# Mutating a minibinder against ribonuclease VapC

The target is ribonuclease VapC from Verrucomicrobiota.

Target sequence: MILIDSCIYIEHLRAGRDPAQVFAPYAQRHDLATCGVIRCEVIRGMRTPKARRALADYMDCLLYIPTLNNVWEAAEEVLWQTDRAGFKIPVTDAIIAVCAMKAGGAVLTKDKHFKAIPGLRVFEEFPG

Starting binder sequence: MSEEEKLNNLKEIADKLVNLVARYLGEGKAKPYFRQARRLFKTPKSYKFAKKRIKHLIMRAKIEADDLSEEDKEEFRKELEKILEEVQ

The predicted pose of the binder on its target:
């Protein structure tokens, strides 16, 4: 499974590309996923109610990874450890990373912060 | 089996899933499952698309099981596997 980070959606949207169409070829071979933080970050950027509804409807088709208490607890530990190792990581990135790891998946992102998180599989482009 | 018959079977499976989520996780947590299942079958869909959407709801439910006591978690996941086998 692949959790698609906000920056990937935003990159395509800024280029005038529809994320639903861009991701469609990879949905046959992978379970594409989302979570609450990613939905918030992507949906807040929609400029009209119609665009907001269309994107939310698409994201409703993805595997939803809920942000349970154990995600918050693990992210707290991740952030403390990465700070001690000299890496300043946004809280939202830690939540996204932990959601992916607890679901046994990887993160698709171009954000280098994710590389500082031990045990996380990171793709910069869709595999395969 | 016809595509219509396969889609009707998926609809029954989705109803079982929604009821199972409501029983173990509560009515509030079941609402998104009910809404997405209703939406899925409101318009024509291919069996392949509908099957994947139902499998995603089952995968979501397995993750939400982490909030349950160990005994309820084991029982709920066992029931989810039975439902998943019916999707095959």
């Amino acid at each position: 499974m692949i959790l698609i980070d906000s920056c990937i959606y935003i990159e395509h949207l800024r280029a005038g590309r529809d994320p639903a169409q861009v991701f469609a070829p990879y949905a046959q071979r992978h379970d594409l996923a989302t979570c609450g933080v990613i939905r918030c970050e992507v949906i807040r950027g929609m400029r009209t109610p119609k665009a907001r509804r269309a994107l939310a409807d698409y994201m409703d088709c993805l595997l939803y990874i809920p942000t349970l208490n154990n995600v918050w607890e693990a992210a707290e530990e991740v952030l403390w450890q990465t700070d001690r190792a000299g890496f300043k990581i946004p809280v939202t990135d830690a939540i996204i990373a932990v959601c992916a790891m607890k679901a046994g998946g990887a993160v698709l992102t171009k954000d280098k912060h994710f590389k500082a998180i031990p045990g996380l599989r990171v793709f910069e482009e869709f595999p395969g | 089996m016809s595509e219509e018959e396969k889609l009707n079977n998926l609809k029954e499976i989705a109803d079982k899933l929604v009821n199972l989520v409501a029983r173990y996780l509560g009515e509030g947590k079941a609402k998104p499952y009910f809404r997405q299942a209703r939406r899925l079958f409101k318009t024509p869909k291919s069996y392949k698309f509908a099957k994947k959407r139902i499998k995603h709801l089952i995968m979501r439910a397995k993750i939400e099981a982490d909030d349950l006591s160990e005994e309820d978690k084991e029982e709920f996941r066992k029931e989810l596997e039975k439902i998943l086998e019916e999707v095959q």

All structures and binding outcomes described here come from computation, and none is a measurement.

## Trial 1: Arg39→Thr + Phe49→Asp

Arg39, on the binder's second helix, forms salt bridges with the target's helical Asp57 and Asp60. Phe49, on the binder's third helix, grazes target Cys61. In silico, the variant's affinity is on par with that of the starting design, which remains the current lead. Neither new residue keeps a steady contact, so these salt bridges appear dispensable, at least in this combination.

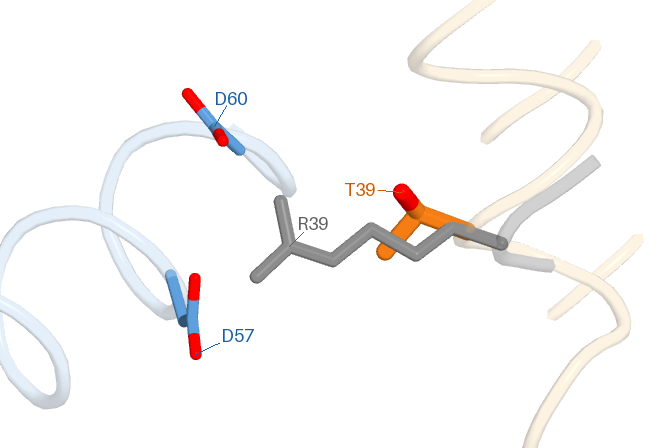
Arg39→Thr beside target Asp57 and Asp60, with the old side chain in gray, the new one in orange and target residues in blue. Each close-up shows one of several predicted models, with close polar atoms joined by dashes; some don't hold up in repeat predictions, and the text doesn't count them.

## Trial 2: Arg39→Asn + Lys52→Asn

Binder Arg39 again gives up its aspartate partners. Lys52, on the third helix, hydrogen-bonds to the backbone of target Ala27 and forms a salt bridge with Asp31 in a target loop. In this binder, the pair reduces predicted binding. The binder docks differently, with Asn39 making no lasting contact and Asn52 only brushing target Asp60 and Cys61. Since trial 1 tolerates losing Arg39, losing Lys52 is the likelier cause.

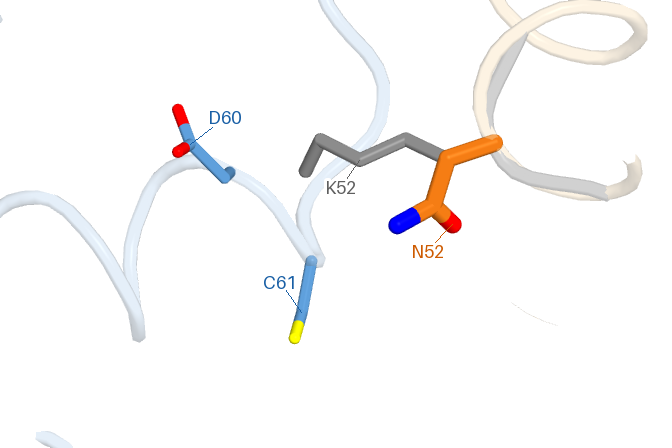
Lys52→Asn near target Asp60 and Cys61, with the old binder laid onto the new pose.

## Trial 3: Phe49→Trp + Met59→Lys

Here two third-helix positions are examined: Phe49, at the edge of target Cys61, and Met59, which rests against target Asp31 and Leu63. Predicted binding is essentially unaffected, and the lead stays. Trp49 lies against Cys61, while Lys59 pairs with Asp31 and still contacts Leu63. However, binder Lys52 loses its salt bridge to Asp31, and binder Asp66 loses its hydrogen bond to target Asn70. The gains and losses may cancel.

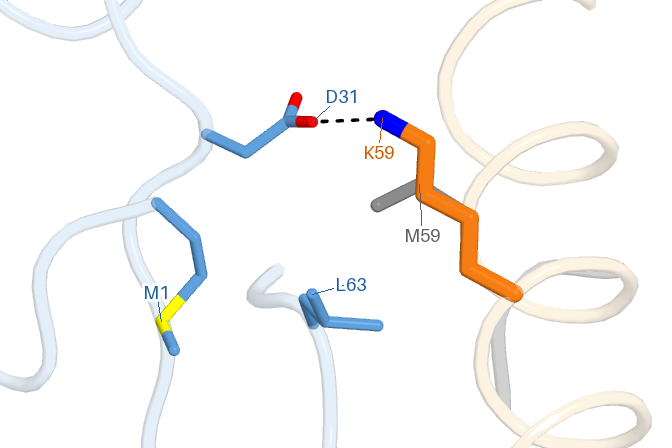
Met59→Lys with target Met1, Asp31 and Leu63.

## Trial 4: Arg39→Tyr + Lys52→Leu

Uncharged side chains replace binder Arg39, the partner of target Asp57 and Asp60, and Lys52, the partner of target Ala27 and Asp31. The variant is predicted to bind less well and is dropped. Tyr39 only skims Asp57, and Leu52 only skims Asp31. Binder Lys55 picks up a salt bridge to Asp31, but apparently cannot make up for the lost polar contacts.

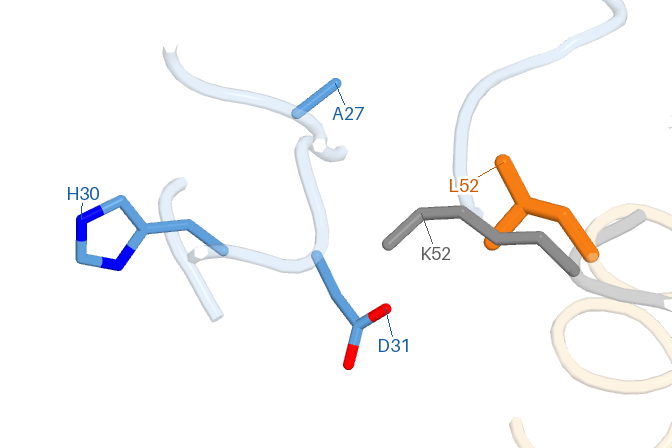
Lys52→Leu with target Ala27, His30 and Asp31.

## Trial 5: Gln36→Phe + Arg53→Trp

Binder Gln36, on the second helix, lightly contacts target Asp60, and Arg53, on the third, lies against target Cys61. According to the prediction, the two aromatic replacements make the binder far worse at holding the target. No reliable binding mode emerges. Rigid rings may fit poorly at this helix end, though neither mutation is tested alone.

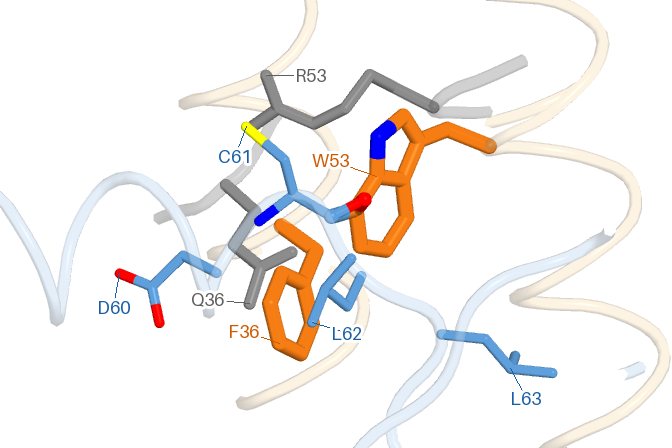
Arg53→Trp and Gln36→Phe with target Asp60, Cys61, Leu62 and Leu63.

## Trial 6: Lys52→Ala + Arg60→Pro

Binder Lys52 reaches target Ala27 and Asp31, while Arg60, further along the third helix, leans on Tyr64 in a target loop. In silico, affinity declines relative to the current lead. The binder shifts, leaving Ala52 without a stable partner and Pro60 against target Pro66. Alanine cannot make lysine's side-chain bonds, and proline tends to distort helices, so either could be responsible.

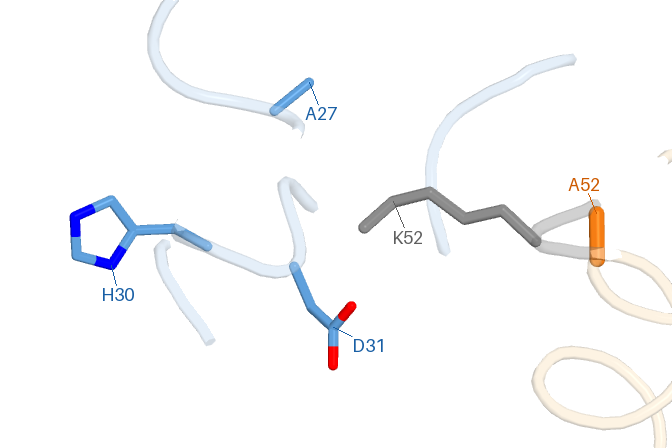
Lys52→Ala with target Ala27, His30 and Asp31.

## Trial 7: His56→Lys + Glu64→Leu

On the binder's third helix, His56 hydrogen-bonds to target Asp31 and sits against Leu63, and Glu64 contacts target Pro66. These mutations sharply reduce predicted binding, and the binder cannot be placed with confidence. Histidine offers both a polar group and a flat ring, a combination lysine may be unable to imitate. The loss of Glu64 could matter as much.

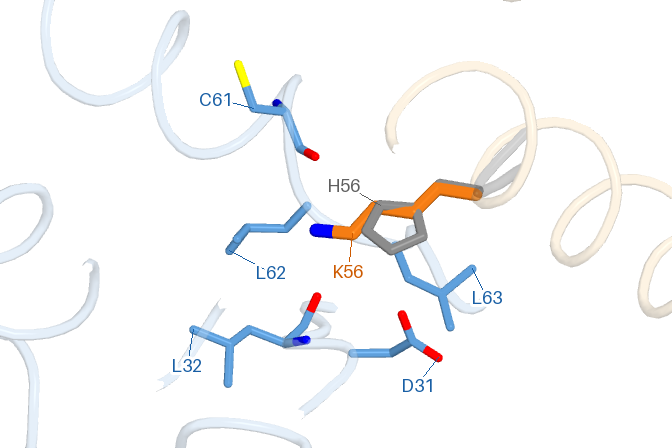
His56→Lys near target Asp31, Leu32, Cys61, Leu62 and Leu63, with the variant laid onto the earlier pose.

## Trial 8: Arg39→Leu + His56→Arg

This trial examines binder Arg39, which bridges target Asp57 and Asp60, together with His56, which contacts target Asp31 and Leu63. Predicted binding is greatly diminished, and the docking is uncertain. Because Arg39 can be lost in trial 1, suspicion falls on position 56. A long cation apparently does not substitute for the compact ring, even beside an aspartate.

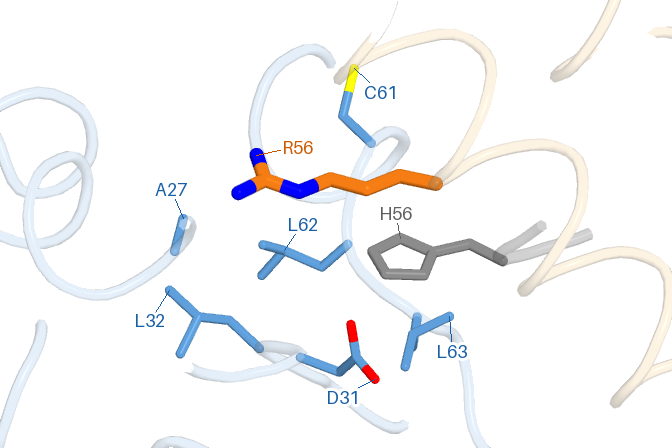
His56→Arg with target Ala27, Asp31, Leu32, Cys61, Leu62 and Leu63.

## Trial 9: Lys52→Arg + Arg60→Gln

Binder Lys52 keeps its charge near target Ala27 and Asp31, while Arg60, against target Tyr64, becomes shorter and neutral. The variant is dropped, with far weaker predicted binding. It yields no trustworthy pose from which to read a cause. Arginine's broader tip may not suit position 52, or Tyr64 may favor the longer, charged neighbor.

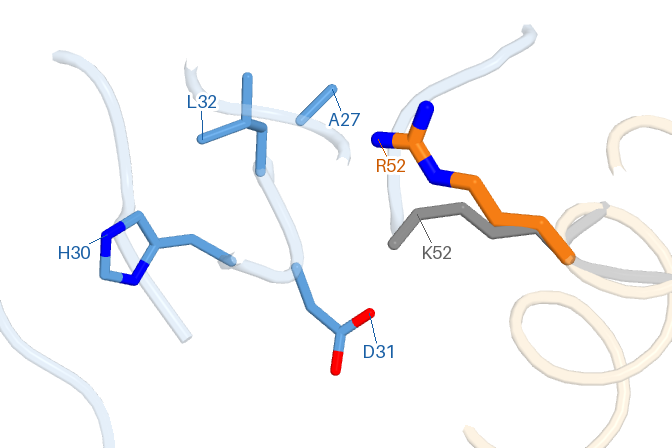
Lys52→Arg near target Ala27, His30, Asp31 and Leu32, with the variant laid onto the earlier pose.

## Trial 10: Met59→Lys + Glu64→Met

Binder Met59 covers target Asp31 and Leu63, and Glu64 adjoins target Pro66. According to the prediction, replacing both makes the binder much worse at holding the target. The modelled arrangement is unreliable. Lys59 is tolerated in trial 3, which points toward Glu64→Met, although the simple contact with Pro66 does not explain why glutamate would matter.

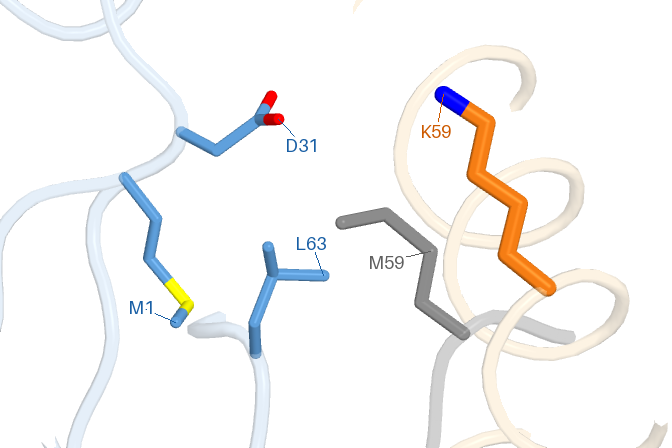
Met59→Lys with target Met1, Asp31 and Leu63.

## Trial 11: Lys52→Gly + Glu64→Arg

The binder loses the side chain that reaches target Ala27 and Asp31, and the residue beside target Pro66 reverses its charge. In silico, affinity falls far below that of the current lead, with no dependable complex. Glycine may loosen the helix, but the steep decline also matches the other replacements of Glu64.

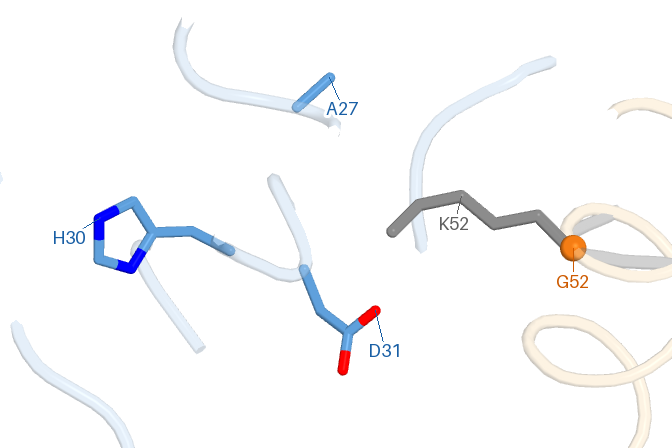
Lys52→Gly near target Ala27, His30 and Asp31, with the variant laid onto the earlier pose.

## Trial 12: Arg39→Phe + Arg53→Tyr

Aromatic rings replace binder Arg39, facing target Asp57 and Asp60, and Arg53, facing target Cys61. In this binder, the pair greatly reduces predicted binding. No convincing pose is found. As in trial 5, a ring at position 53 accompanies a large loss, though removing two positive charges near an acidic patch may contribute.

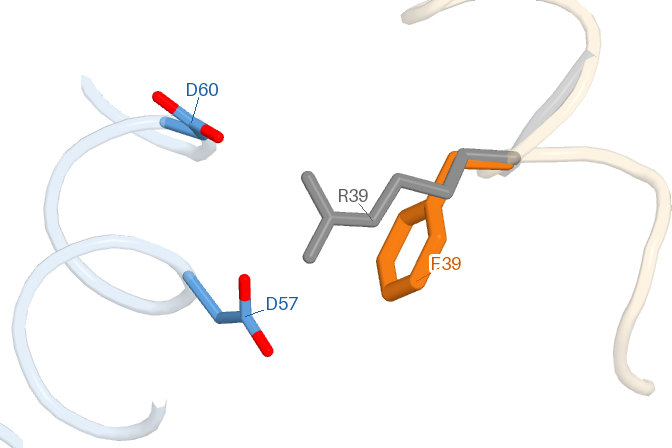
Arg39→Phe near target Asp57 and Asp60, with the variant laid onto the earlier pose.

## Trial 13: Arg39→Phe + Arg53→Phe

Here phenylalanine is examined at both sites, replacing the binder arginines that contact the target's aspartate pair and Cys61. Predicted binding is severely diminished. Phe39 settles against Asp57 and Phe53 against Cys61, so contact alone is not enough. A plausible reason is that nonpolar rings cover polar groups without offering hydrogen bonds in return.

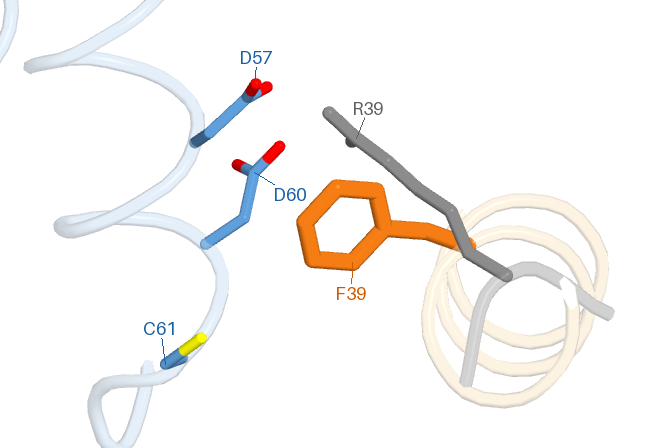
Arg39→Phe with target Asp57, Asp60 and Cys61.

## Trial 14: Ile63→Trp + Asp66→Thr

Late in the binder's third helix, Ile63 rests on target Pro66, and Asp66 hydrogen-bonds to the target's helical Asn70. The variant is expected to bind far more weakly and is set aside. Its placement is uncertain. Trial 3 loses the Asn70 bond without a net penalty, so tryptophan's bulk is the more likely problem.

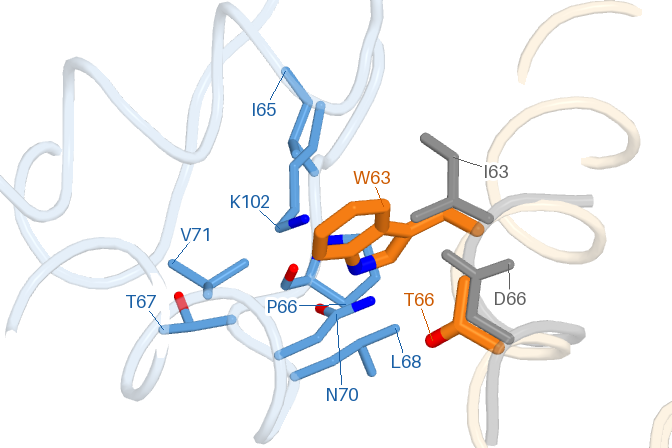
Ile63→Trp and Asp66→Thr near target Ile65, Pro66, Leu68 and Asn70, with the variant laid onto the earlier pose.

## Trial 15: Arg39→Lys + Asp67→Glu

Binder Arg39 pairs with target Asp57 and Asp60, and Asp67, on the third helix, just reaches Leu68 in a target loop. According to the prediction, these charge-preserving mutations make the binder better at holding the target, and the variant becomes the current lead. Lys39 retains both salt bridges, while Glu67 lies more fully against Leu68. Glutamate's extra methylene and greater helix preference may help, but the two mutations cannot be credited separately.

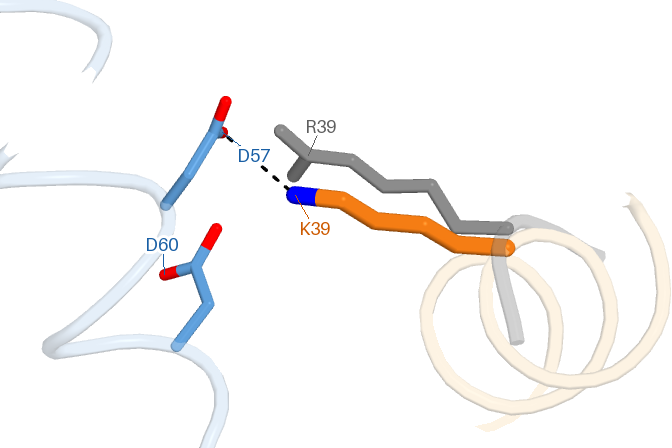
Arg39→Lys with target Asp57 and Asp60.

## Trial 16: Gln36→His + Lys52→Trp

In the new lead, binder Gln36 sits against target Asp60, and Lys52 only brushes target Ala27, Gln28, His30 and Asp31. In silico, the variant's affinity declines relative to that lead. His36 keeps the Asp60 contact, Trp52 turns to target Cys61, and binder His56 gains a contact with target Leu62. Even loosely held, lysine may suit the polar surface around Asp31 better than a large ring does.

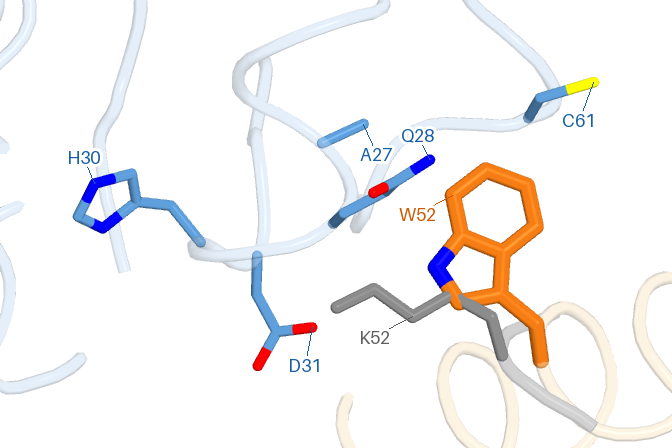
Lys52→Trp with target Ala27, Gln28, His30, Asp31 and Cys61.

## Trial 17: Lys52→Met + Ile63→Leu

Binder Lys52, loosely touching the target from Ala27 to Asp31, loses its charge, and Ile63, on target Pro66, is exchanged for its isomer. Together they strongly reduce predicted binding, leaving no credible pose. The loss exceeds that seen with leucine at 52 in trial 4, hinting that isoleucine's particular branching matters at 63.

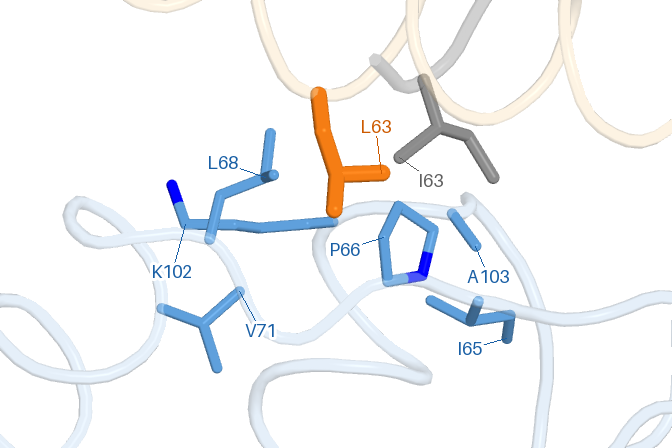
Ile63→Leu with target Ile65, Pro66, Leu68, Val71, Lys102 and Ala103.

## Trial 18: Gln36→Lys + Lys55→Arg

This trial examines binder Gln36, against target Asp60, and Lys55, a third-helix residue with no consistent target contact. Predicted binding is about the same, so the lead is unchanged. Lys36 hydrogen-bonds to the Asp60 backbone, and Arg55 forms a salt bridge with target Asp31. Meanwhile, binder His56 loses a hydrogen bond to the backbone of target Cys61, which may offset the additions.

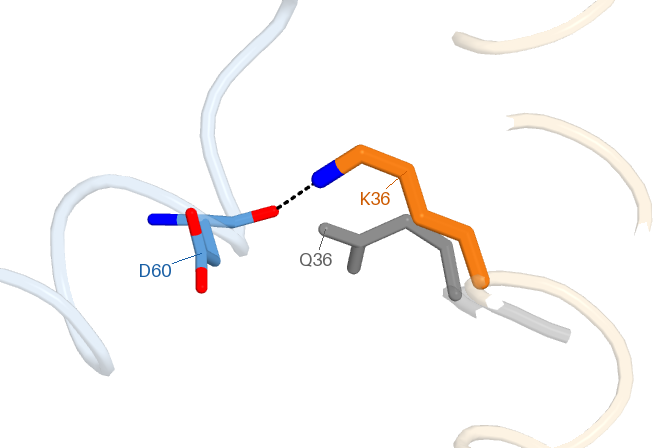
Gln36→Lys with target Asp60.

## Trial 19: Gln36→Arg + Arg53→Gln

Binder Gln36 lies against target Asp60, and Arg53 against target Cys61. The variant is predicted to bind better and is kept as the current lead. Arg36 hydrogen-bonds to the Asp60 backbone and contacts Cys61. Gln53 keeps its position's contact with Cys61 and adds a bond to that residue's backbone, although binder Lys39 loses its salt bridge to Asp60. Carbonyls at a helix end often lack partners, so supplying donors could explain the gain, with neither mutation isolated.

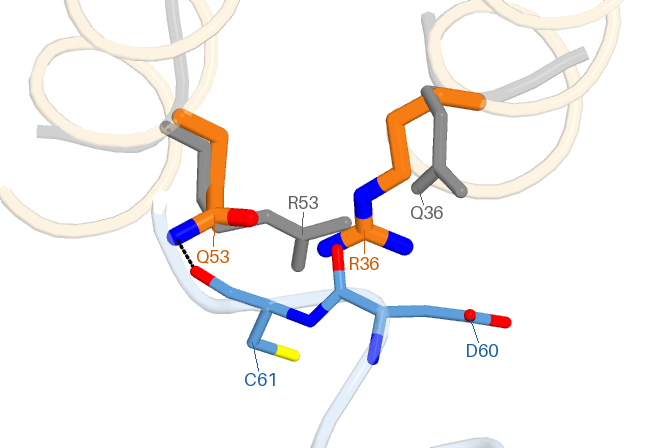
Arg53→Gln and Gln36→Arg with target Asp60 and Cys61.

## The resulting design

The best design comes from trial 19 and carries Gln36→Arg + Arg39→Lys + Arg53→Gln + Asp67→Glu. It is predicted to bind far better than the starting design, with a confidently modelled interface.

Final binder sequence: MSEEEKLNNLKEIADKLVNLVARYLGEGKAKPYFRRARKLFKTPKSYKFAKKQIKHLIMRAKIEADELSEEDKEEFRKELEKILEEVQ

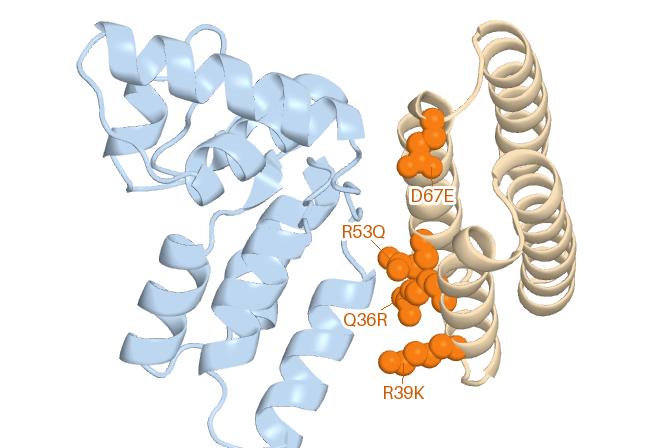
The final complex, with the target in pale blue, the binder in pale orange and the side chains that differ from the start as orange spheres.

## What this target wants from a binder

Around target Asp57, Asp60 and Cys61, the predictions favor flexible hydrogen-bond donors. Binder Arg36 and Gln53 engage the backbone, while Lys39 pairs with Asp57, although a charge at 39 appears optional.

Near target Asp31, they favor keeping binder Lys52, which in the final model bonds to the backbones of target Ala27 and His30. They also favor His56, whose ring bonds to Asp31 and the Cys61 backbone while resting on Leu63. Binder Met59 covers Asp31 and Leu63, and lysine can be tolerated in its place.

Along the target's following loop, the favored binder residues are Arg60 against Tyr64, Ile63 and Glu64 against Pro66, and Glu67 against Leu68, with Asp66 bonding to Asn70 just beyond.

The predictions disfavor aromatic rings at binder position 53, long cations at 56, and the replacements tried at 52, 60, 63 and 64. An extra salt bridge to target Asp31 brings no net predicted gain in these trials. Because every mutation is tested in a pair, each preference for a single position remains an inference.